The target is an SMI1/KNR4 family protein from Pseudomonadota.

Target sequence: MDAFQFNKEVKPLLKGYSVEYSTFANGDFGELERIELEGFNKLATVEFWSEGWIGIDIYDYAGDEQVMNILLSPEEKDLVPKAFEKFLDTLNRNS

Starting antibody Fv, numbered sequentially along each chain: VH: QVQLVQSGAEVKKPGASVKVSCKASGYTFTAYYMHWVRQAPGQGLEWMGRINPKIDRTKYAPRLQDRVTMTRDTSTSTVYMELSSLRSEDTAVYYCAREETPNSIAYWGQGTTVTVSS VL: DVVMTQSPLSLPVTLGQPASISCKSSQSLVNDFGTTFLHWFQQRPGQSPRRLIYKVSTRASGVPDRFSGSGSGTDFTLKISRVEAEDVGVYYCMQATHTPYTFGQGTRLEIK

This is the structural model for those sequences.
């Protein structure tokens, strides 16, 4: 999974979210591609580093809490499908 | 080059308030959480809380939540930490520190010494 | 609050010899998604802390490979394979799995 695959395979399953893309050079794990989604009282951040690290954070404004947080190393590729399954479940759950 | 430059040392009396600033440079200010951590003389580190400078939302350590306020000014790329009703046990070095990966503190300011004495 | 307990609190080491620091948490540091947010910081005399190891075992940029981290669940270890003079300072573990984030008491490493 990378930012291109996210746009193709994950983003279309999310409706009602505004989406912002950013790129940041010179990170600890190389170049960072960040995708931020906002809607339904949530802010979700998905991060793809060029060295293969993936970060996911979902903040819930209503509860003022982080309801999902994950950092996957390049060696944890087997966990990526489950992580994005949970990500979609969390964002598609009504407010 | 990420830099976090904090305001100078402060001496306060019990019951007063202090406001410490942390000016960020070398990165997109709103893109990363900023944390505050303090260290009493000769002691360990205590996490005080964090702010998301993009959305102006904070989370405070429960022990401090009634006395601490974190704010930011995006036009100057500066985060502030204000601690009220100061006590002698609030004497510490106060650090701002930037997050990089989820739940990971990466870059630290130089620290600000706050001394509370009667 | 999660209590983080380091041992030893004082660690005198001969130059070139290995050092090992234990960090134990009062609760599991593996979150509901399988991530363990256990980090190590180094604070040299008179300096701010710096990130040393994050997510149990990953060295931060610029950290020499003589530093390694390991562990799982509630038991974690920082190792220095051969101590150098520049390694003098205080080492802290920190957990960020549970709010509030909490630190160990620190381990002071000194050259004897």
């Amino acid at each position: 999974m990378d930012a291109f695959q996210f746009n193709k395979e994950v983003k279309p399953l999310l409706k009602g979210y505004s989406v912002e893309y950013s790129t940041f050079a010179n990170g600890d794990f190389g170049e960072l591609e960040r995708i931020e989604l906002e809607g339904f009282n949530k802010l979700a951040t998905v991060e793809f580093w060029s060295e293969g690290w993936i970060g996911i954070d979902i903040y819930d404004y209503a509860g003022d809490e982080q309801v999902m947080n994950i950092l996957l190393s390049p060696e944890e590729k087997d966990l990526v499908p489950k992580a994005f399954e949970k990500f979609l479940d969390t964002l598609n759950r009504n407010s | 080059q990420v830099q976090l430059v904090q305001s100078g040392a402060e001496v306060k009396k019990p019951g007063a308030s202090v406001k410490v600033s942390c000016k960020a440079s070398g990165y997109t200010f709103t893109a990363y959480y900023m944390h505050w951590v303090r260290q009493a003389p000769g002691q360990g580190l205590e996490w005080m809380g964090r702010i998301n400078p993009k959305i102006d939302r904070t989370k405070y350590a429960p022990r401090l939540q009634d006395r601490v306020t974190m704010t930011r000014d995006t036009s100057t790329s500066t985060v502030y930490m204000e601690l009220s009703s100061l006590r002698s046990e609030d004497t510490a070095v106060y650090y701002c520190a930037r997050e990089e990966t989820p739940n990971s503190i990466a870059y630290w300011g130089q620290g600000t010494t706050v001394t509370v004495s009667s | 609050d999660v209590v983080m307990t380091q041992s030893p609190l004082s660690l005198p080491v001969t130059l070139g010899q290995p050092a090992s620091i234990s960090c134990k948490s009062s609760q599991s540091l593996v979150n509901d998604f399988g991530t363990t947010f256990l980090h190590w910081f180094q604070q040299r005399p008179g300096q701010s802390p710096r990130r040393l190891i994050y997510k149990v075992s990953t060295r931060a940029s610029g950290v020499p490979d003589r530093f390694s981290g390991s562990g799982s669940g509630t038991d974690f270890t920082l190792k220095i394979s051969r101590v150098e003079a520049e390694d003098v300072g205080v080492y802290y573990c920190m957990q960020a799995t549970h709010t509030p984030y909490t630190f160990g008491q620190g381990t002071r490493l000194e050259i004897k």

All structures and binding effects described here were computed rather than measured.

## Candidate 1: heavy I55V

Heavy I55, in CDR-H2, rested against target L43, Y59 and Y61. After I55V, the binder was predicted to bind far more loosely than the starting design, our reference. Valine only grazed Y61, and heavy R57 lost its hold on Y59, suggesting that one methyl group helped seat this loop.

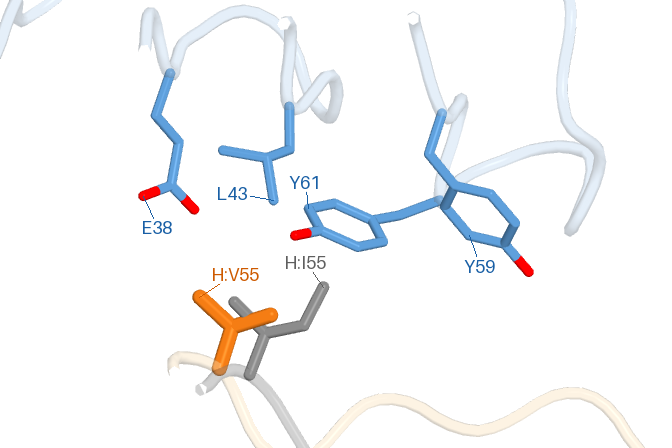
Heavy I55V, with the old side chain gray, the new one orange, and target residues including L43, Y59 and Y61 blue. Only one of the repeated predictions is pictured each time, with dashes for its possible hydrogen bonds; the text counts only contacts that most of the models share.

## Candidate 2: light F33I

Light F33, in CDR-L1, lay against target M68, I70 and K86. F33I appeared to impair predicted binding severely. The variant could not be placed reliably, so no contacts explain the loss, though a branched side chain may be a poor substitute for a flat ring.

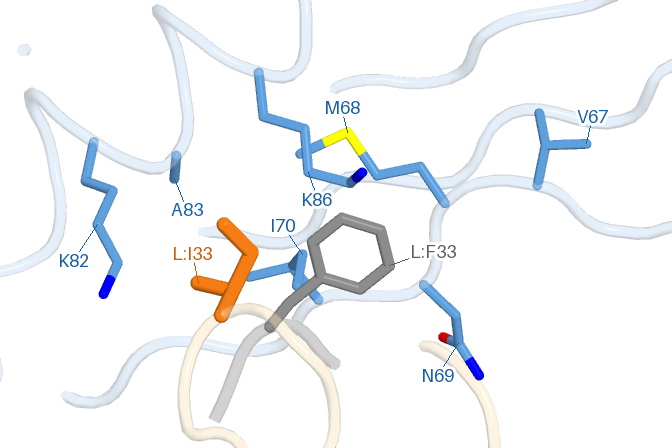
Light F33I beside target M68, I70 and K86.

## Candidate 3: light F33N

Light F33N replaced the same ring with a small amide, and the computed call was strongly unfavorable. Asparagine touched target N69 and I70 and hydrogen-bonded to the N69 backbone, but gave up M68 and K86. Heavy-chain bonds to target D64 and Q66 also disappeared. The new bond probably could not repay the lost packing.

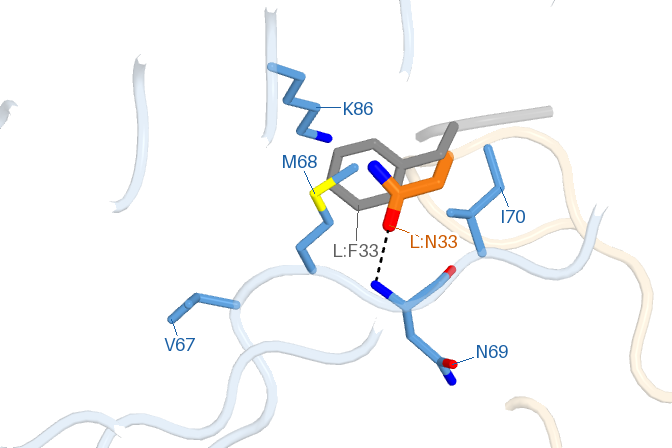
Light F33N with target M68, N69, I70 and K86.

## Candidate 4: light T58I

Light T58, in CDR-L2, sat against target F29 and W53. For T58I, the predicted result was a large loss relative to the reference. No dependable binding geometry emerged, so crowding of the two rings by the larger isoleucine is only a guess.

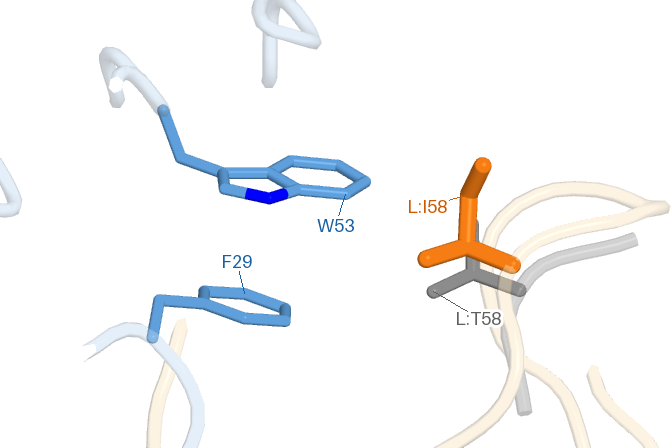
Light T58I near target F29 and W53.

## Candidate 5: light T35Y

Light T35, in CDR-L1, hydrogen-bonded to the backbone of target L71. Swapped into the reference, T35Y sharply impaired modelled binding. Its placement was too uncertain to assign contacts, but tyrosine may be too bulky so close to a target strand.

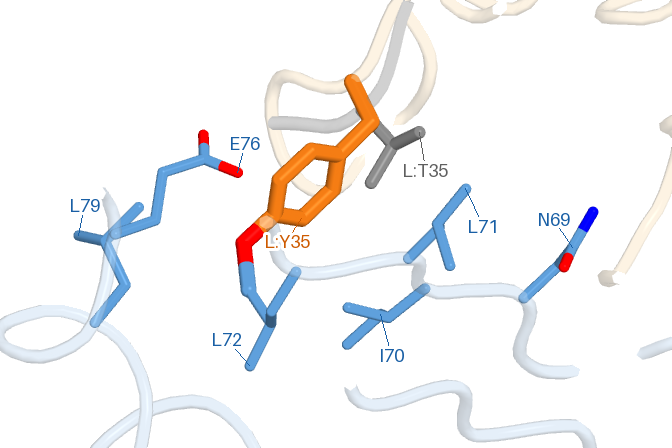
Light T35Y alongside target I70, L71 and L72.

## Candidate 6: light T58N

Light T58N put an amide where threonine met target F29 and W53. Predicted binding after the change: reduced. Asparagine kept W53 but lost F29, and a new contact between light Y54 and W53 did not compensate. Taken with isoleucine, this suggests that threonine's compact shape suited the site.

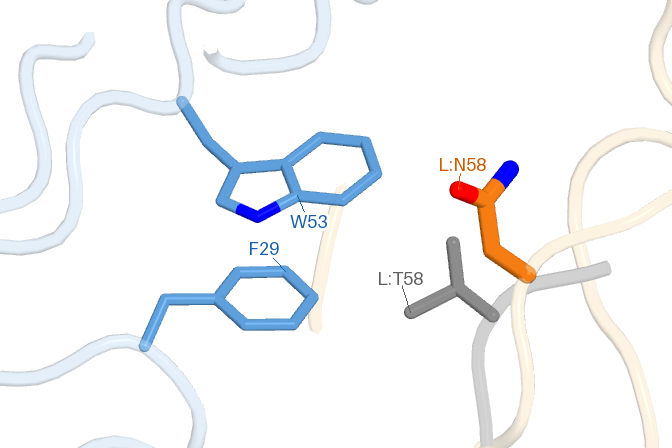
Light T58N with target F29 and W53.

## Candidate 7: light F33D

Light F33D placed a negative charge where the ring had touched target M68, I70 and K86. Afterward, the binder was expected to bind much more loosely. Aspartate formed a salt bridge with K86 and a hydrogen bond to the target N69 backbone, but lost M68. These polar gains were probably worth less than covering a hydrophobic patch.

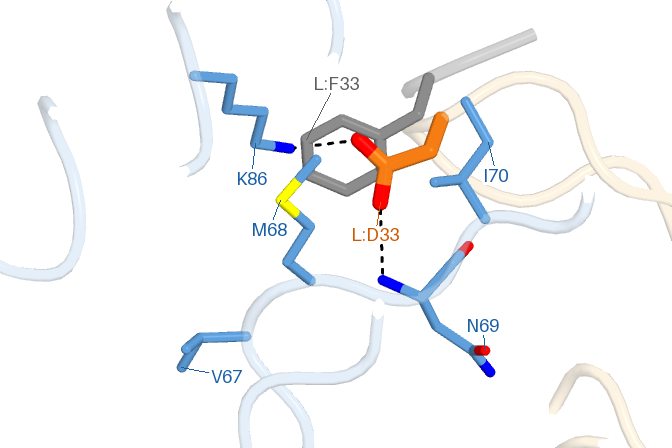
Light F33D beside target N69, I70 and K86.

## Candidate 8: light N31P

Light N31, in CDR-L1, hydrogen-bonded to both the backbone and side chain of target N69. N31P appeared to weaken predicted binding greatly. Proline, which cannot donate a hydrogen bond, made no lasting contact. Light F33 and T35 found extra packing, but apparently too little to replace that anchor.

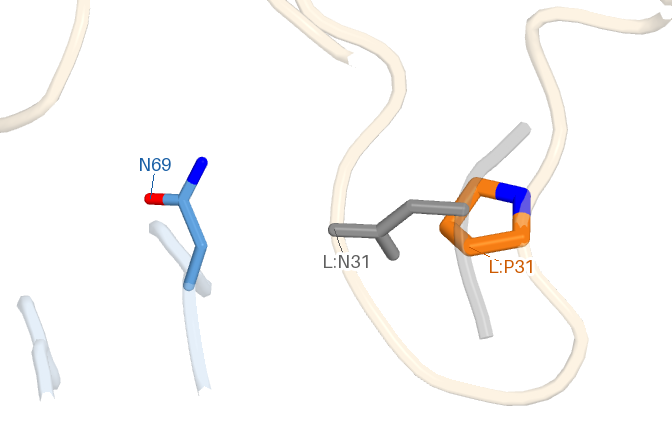
Light N31P next to target N69.

## Candidate 9: light F33H

Light F33H offered a smaller, more polar ring to phenylalanine's partners, target M68, I70 and K86. The computed verdict was heavily unfavorable. Histidine kept M68 and I70 and bonded to the target V67 backbone, but lost K86. It likely covered the patch less well, and the starting design remained the reference.

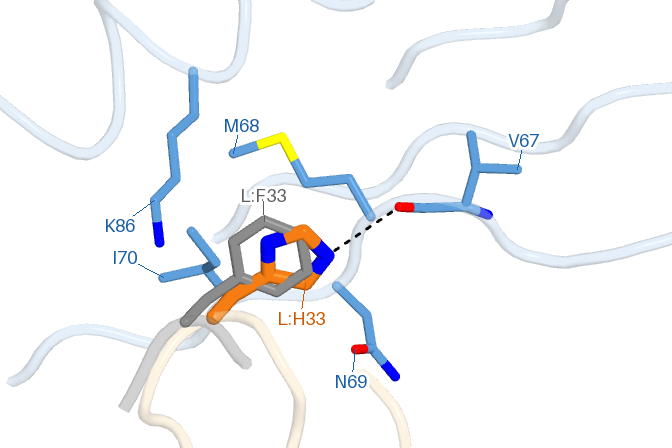
Light F33H with target V67, M68, I70 and K86.

## Candidate 10: heavy Y32W

Heavy Y32, in CDR-H1, only brushed target F24, L32 and R34. For Y32W, the prediction was a gain in binding, and this became the reference. Tryptophan settled against F24 and L32, its larger ring system plausibly closing a hydrophobic gap. Elsewhere, heavy N103 took over a hydrogen bond to target N69 from light N31.

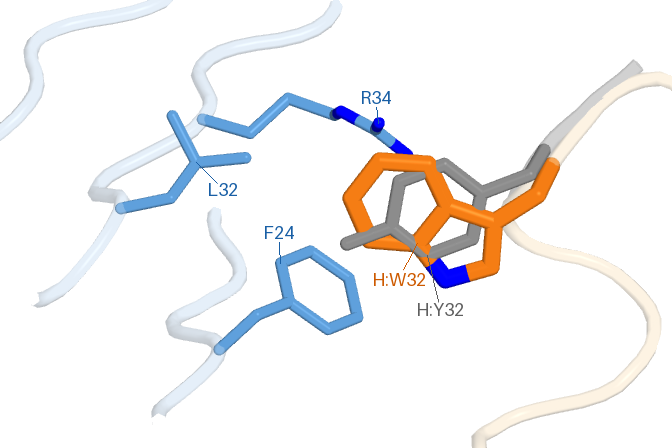
Heavy Y32W near target F24, L32 and R34.

## Candidate 11: light F33Y

Light F33Y added a hydroxyl to the ring facing target M68, I70 and K86. Swapped into the new reference, it left predicted binding about the same and was not kept. Tyrosine preserved those contacts and bonded to the target V67 backbone. A six-membered aromatic ring seemed to be what mattered here.

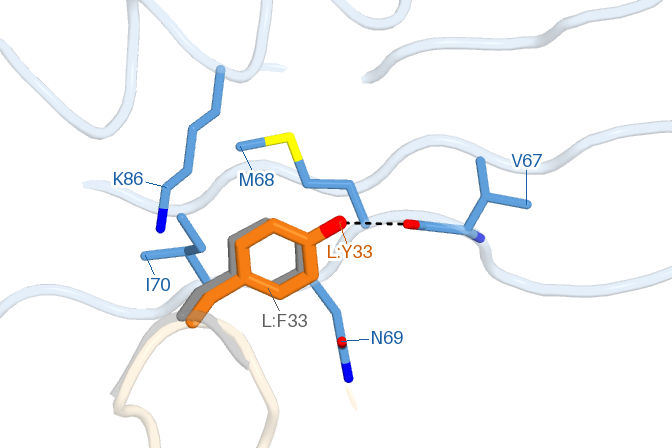
Light F33Y beside target V67, M68, I70 and K86.

## Candidate 12: heavy E100K

Heavy E100, in CDR-H3, touched target D28 and bonded to its backbone despite their like charges. Modelled binding after E100K: essentially unchanged, so glutamate stayed. Lysine formed a salt bridge with D28 and touched target G27, but the backbone bond vanished, as did heavy T101's contact with target W49. Gains and losses may have cancelled.

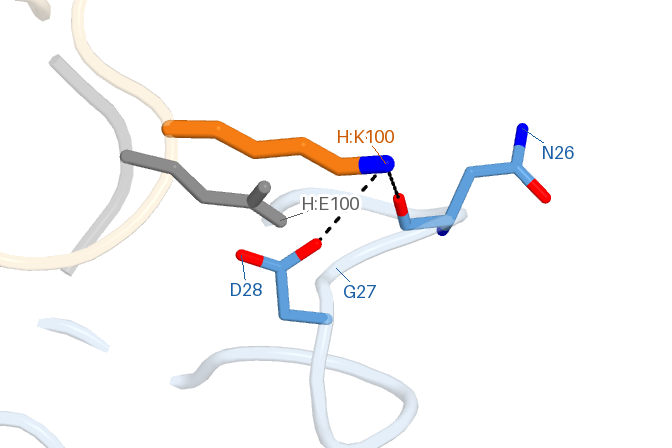
Heavy E100K with target G27 and D28.

## Candidate 13: heavy T101L

Heavy T101, in CDR-H3, sat among target F29, W49 and L71. After T101L, the binder was predicted to bind tighter, and the change joined heavy Y32W in the reference. Leucine kept the same partners, probably suiting this oily cluster better than a hydroxyl-bearing side chain. Heavy P102 now reached W49 and L71, although heavy I55 eased away from target Y59 and Y61.

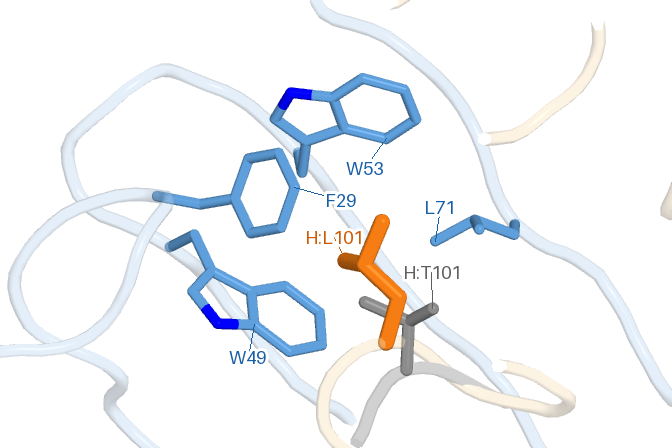
Heavy T101L among target F29, W49 and L71.

## Candidate 14: light Y54F

Light Y54, a framework residue, leaned on target F29. Y54F appeared to have little effect on predicted binding and was set aside. Phenylalanine retained F29 and added target W53, while heavy Y107 bonded to target D28. The hydroxyl seemed dispensable.

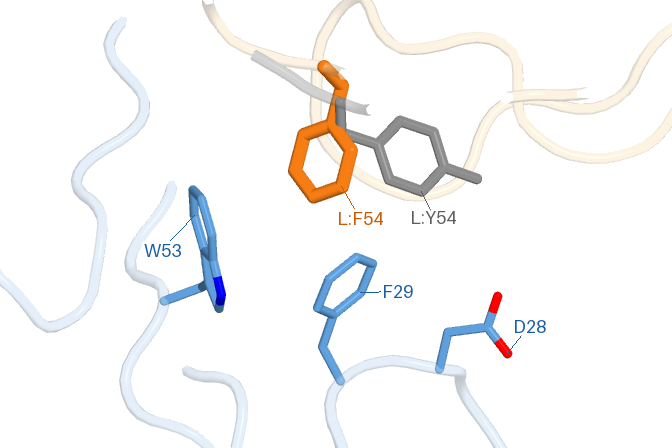
Light Y54F near target D28, F29 and W53.

## Candidate 15: heavy I55T

In this reference, heavy I55 only skimmed target L43 and Y61. The computed call on I55T was neutral, and isoleucine stayed. Threonine made no persistent contact. Unlike the earlier valine, it replaced an already disengaged residue, which may explain why it cost so little.

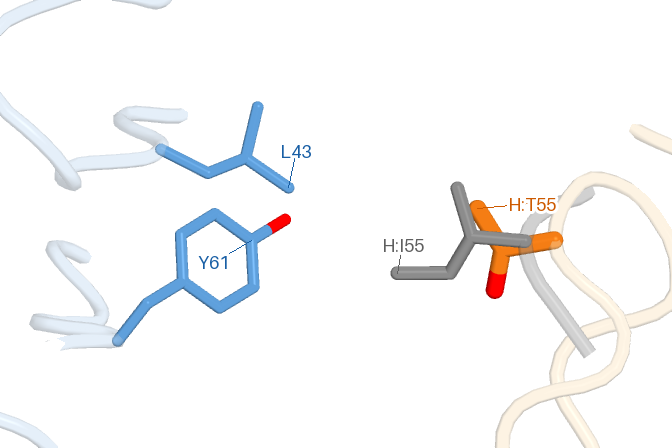
Heavy I55T with target L43 and Y61.

## Candidate 16: heavy P102I

Heavy P102, in CDR-H3, contacted target W49 and L71. For P102I, the predicted result was a gain over the reference, and the change was kept. Isoleucine lay instead against target G55 and I56, while heavy W32 reached W49 and heavy I55 regained target Y59 and Y61. Glycine's lack of a side chain may have left room for isoleucine, and removing proline may have let the loop adjust.

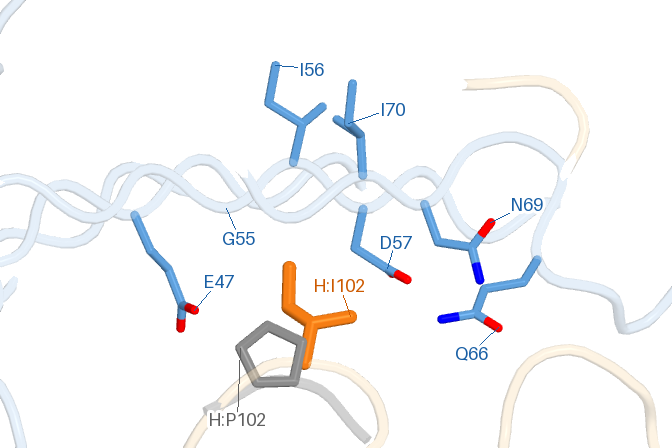
Heavy P102I beside target G55, I56 and D57.

## What this target wants

The best design combined heavy Y32W, T101L and P102I. It was predicted to bind far better than the start, with a confidently modelled interface.

Final sequence: VH: QVQLVQSGAEVKKPGASVKVSCKASGYTFTAWYMHWVRQAPGQGLEWMGRINPKIDRTKYAPRLQDRVTMTRDTSTSTVYMELSSLRSEDTAVYYCAREELINSIAYWGQGTTVTVSS VL: DVVMTQSPLSLPVTLGQPASISCKSSQSLVNDFGTTFLHWFQQRPGQSPRRLIYKVSTRASGVPDRFSGSGSGTDFTLKISRVEAEDVGVYYCMQATHTPYTFGQGTRLEIK

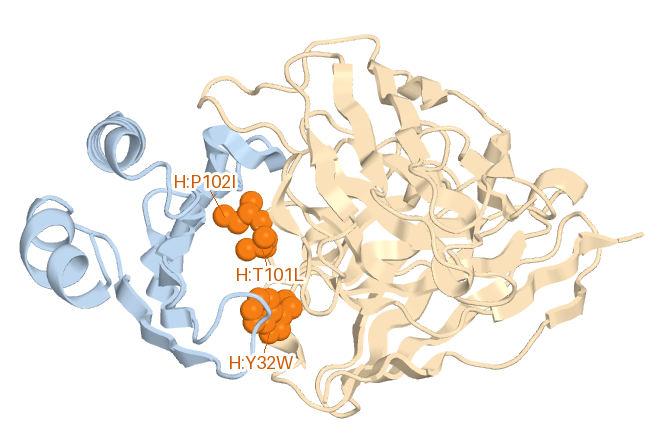
The final complex, with the target pale blue, the binder pale orange and the changed side chains as orange spheres.

The predictions favor fuller hydrophobic contact from the heavy chain: tryptophan at 32 against target F24, L32 and W49, leucine at 101 among target F29, W49 and L71, and isoleucine at 102 over target G55 and I56. They also favor isoleucine at heavy 55 when it engages target L43, Y59 and Y61.

On the light chain, they favor keeping phenylalanine or tyrosine at 33, a hydrogen-bonding asparagine at 31, and compact threonines at 35 and 58. Salt bridges from heavy K54 to target E20 and E36, light R51 to target D28, and light K55 to target E76 were present at both start and finish, but went untested.

They argue against proline at light 31, extra bulk at light 35 or 58, and smaller or aliphatic replacements for the ring at light 33, even when a replacement brings a new hydrogen bond or salt bridge.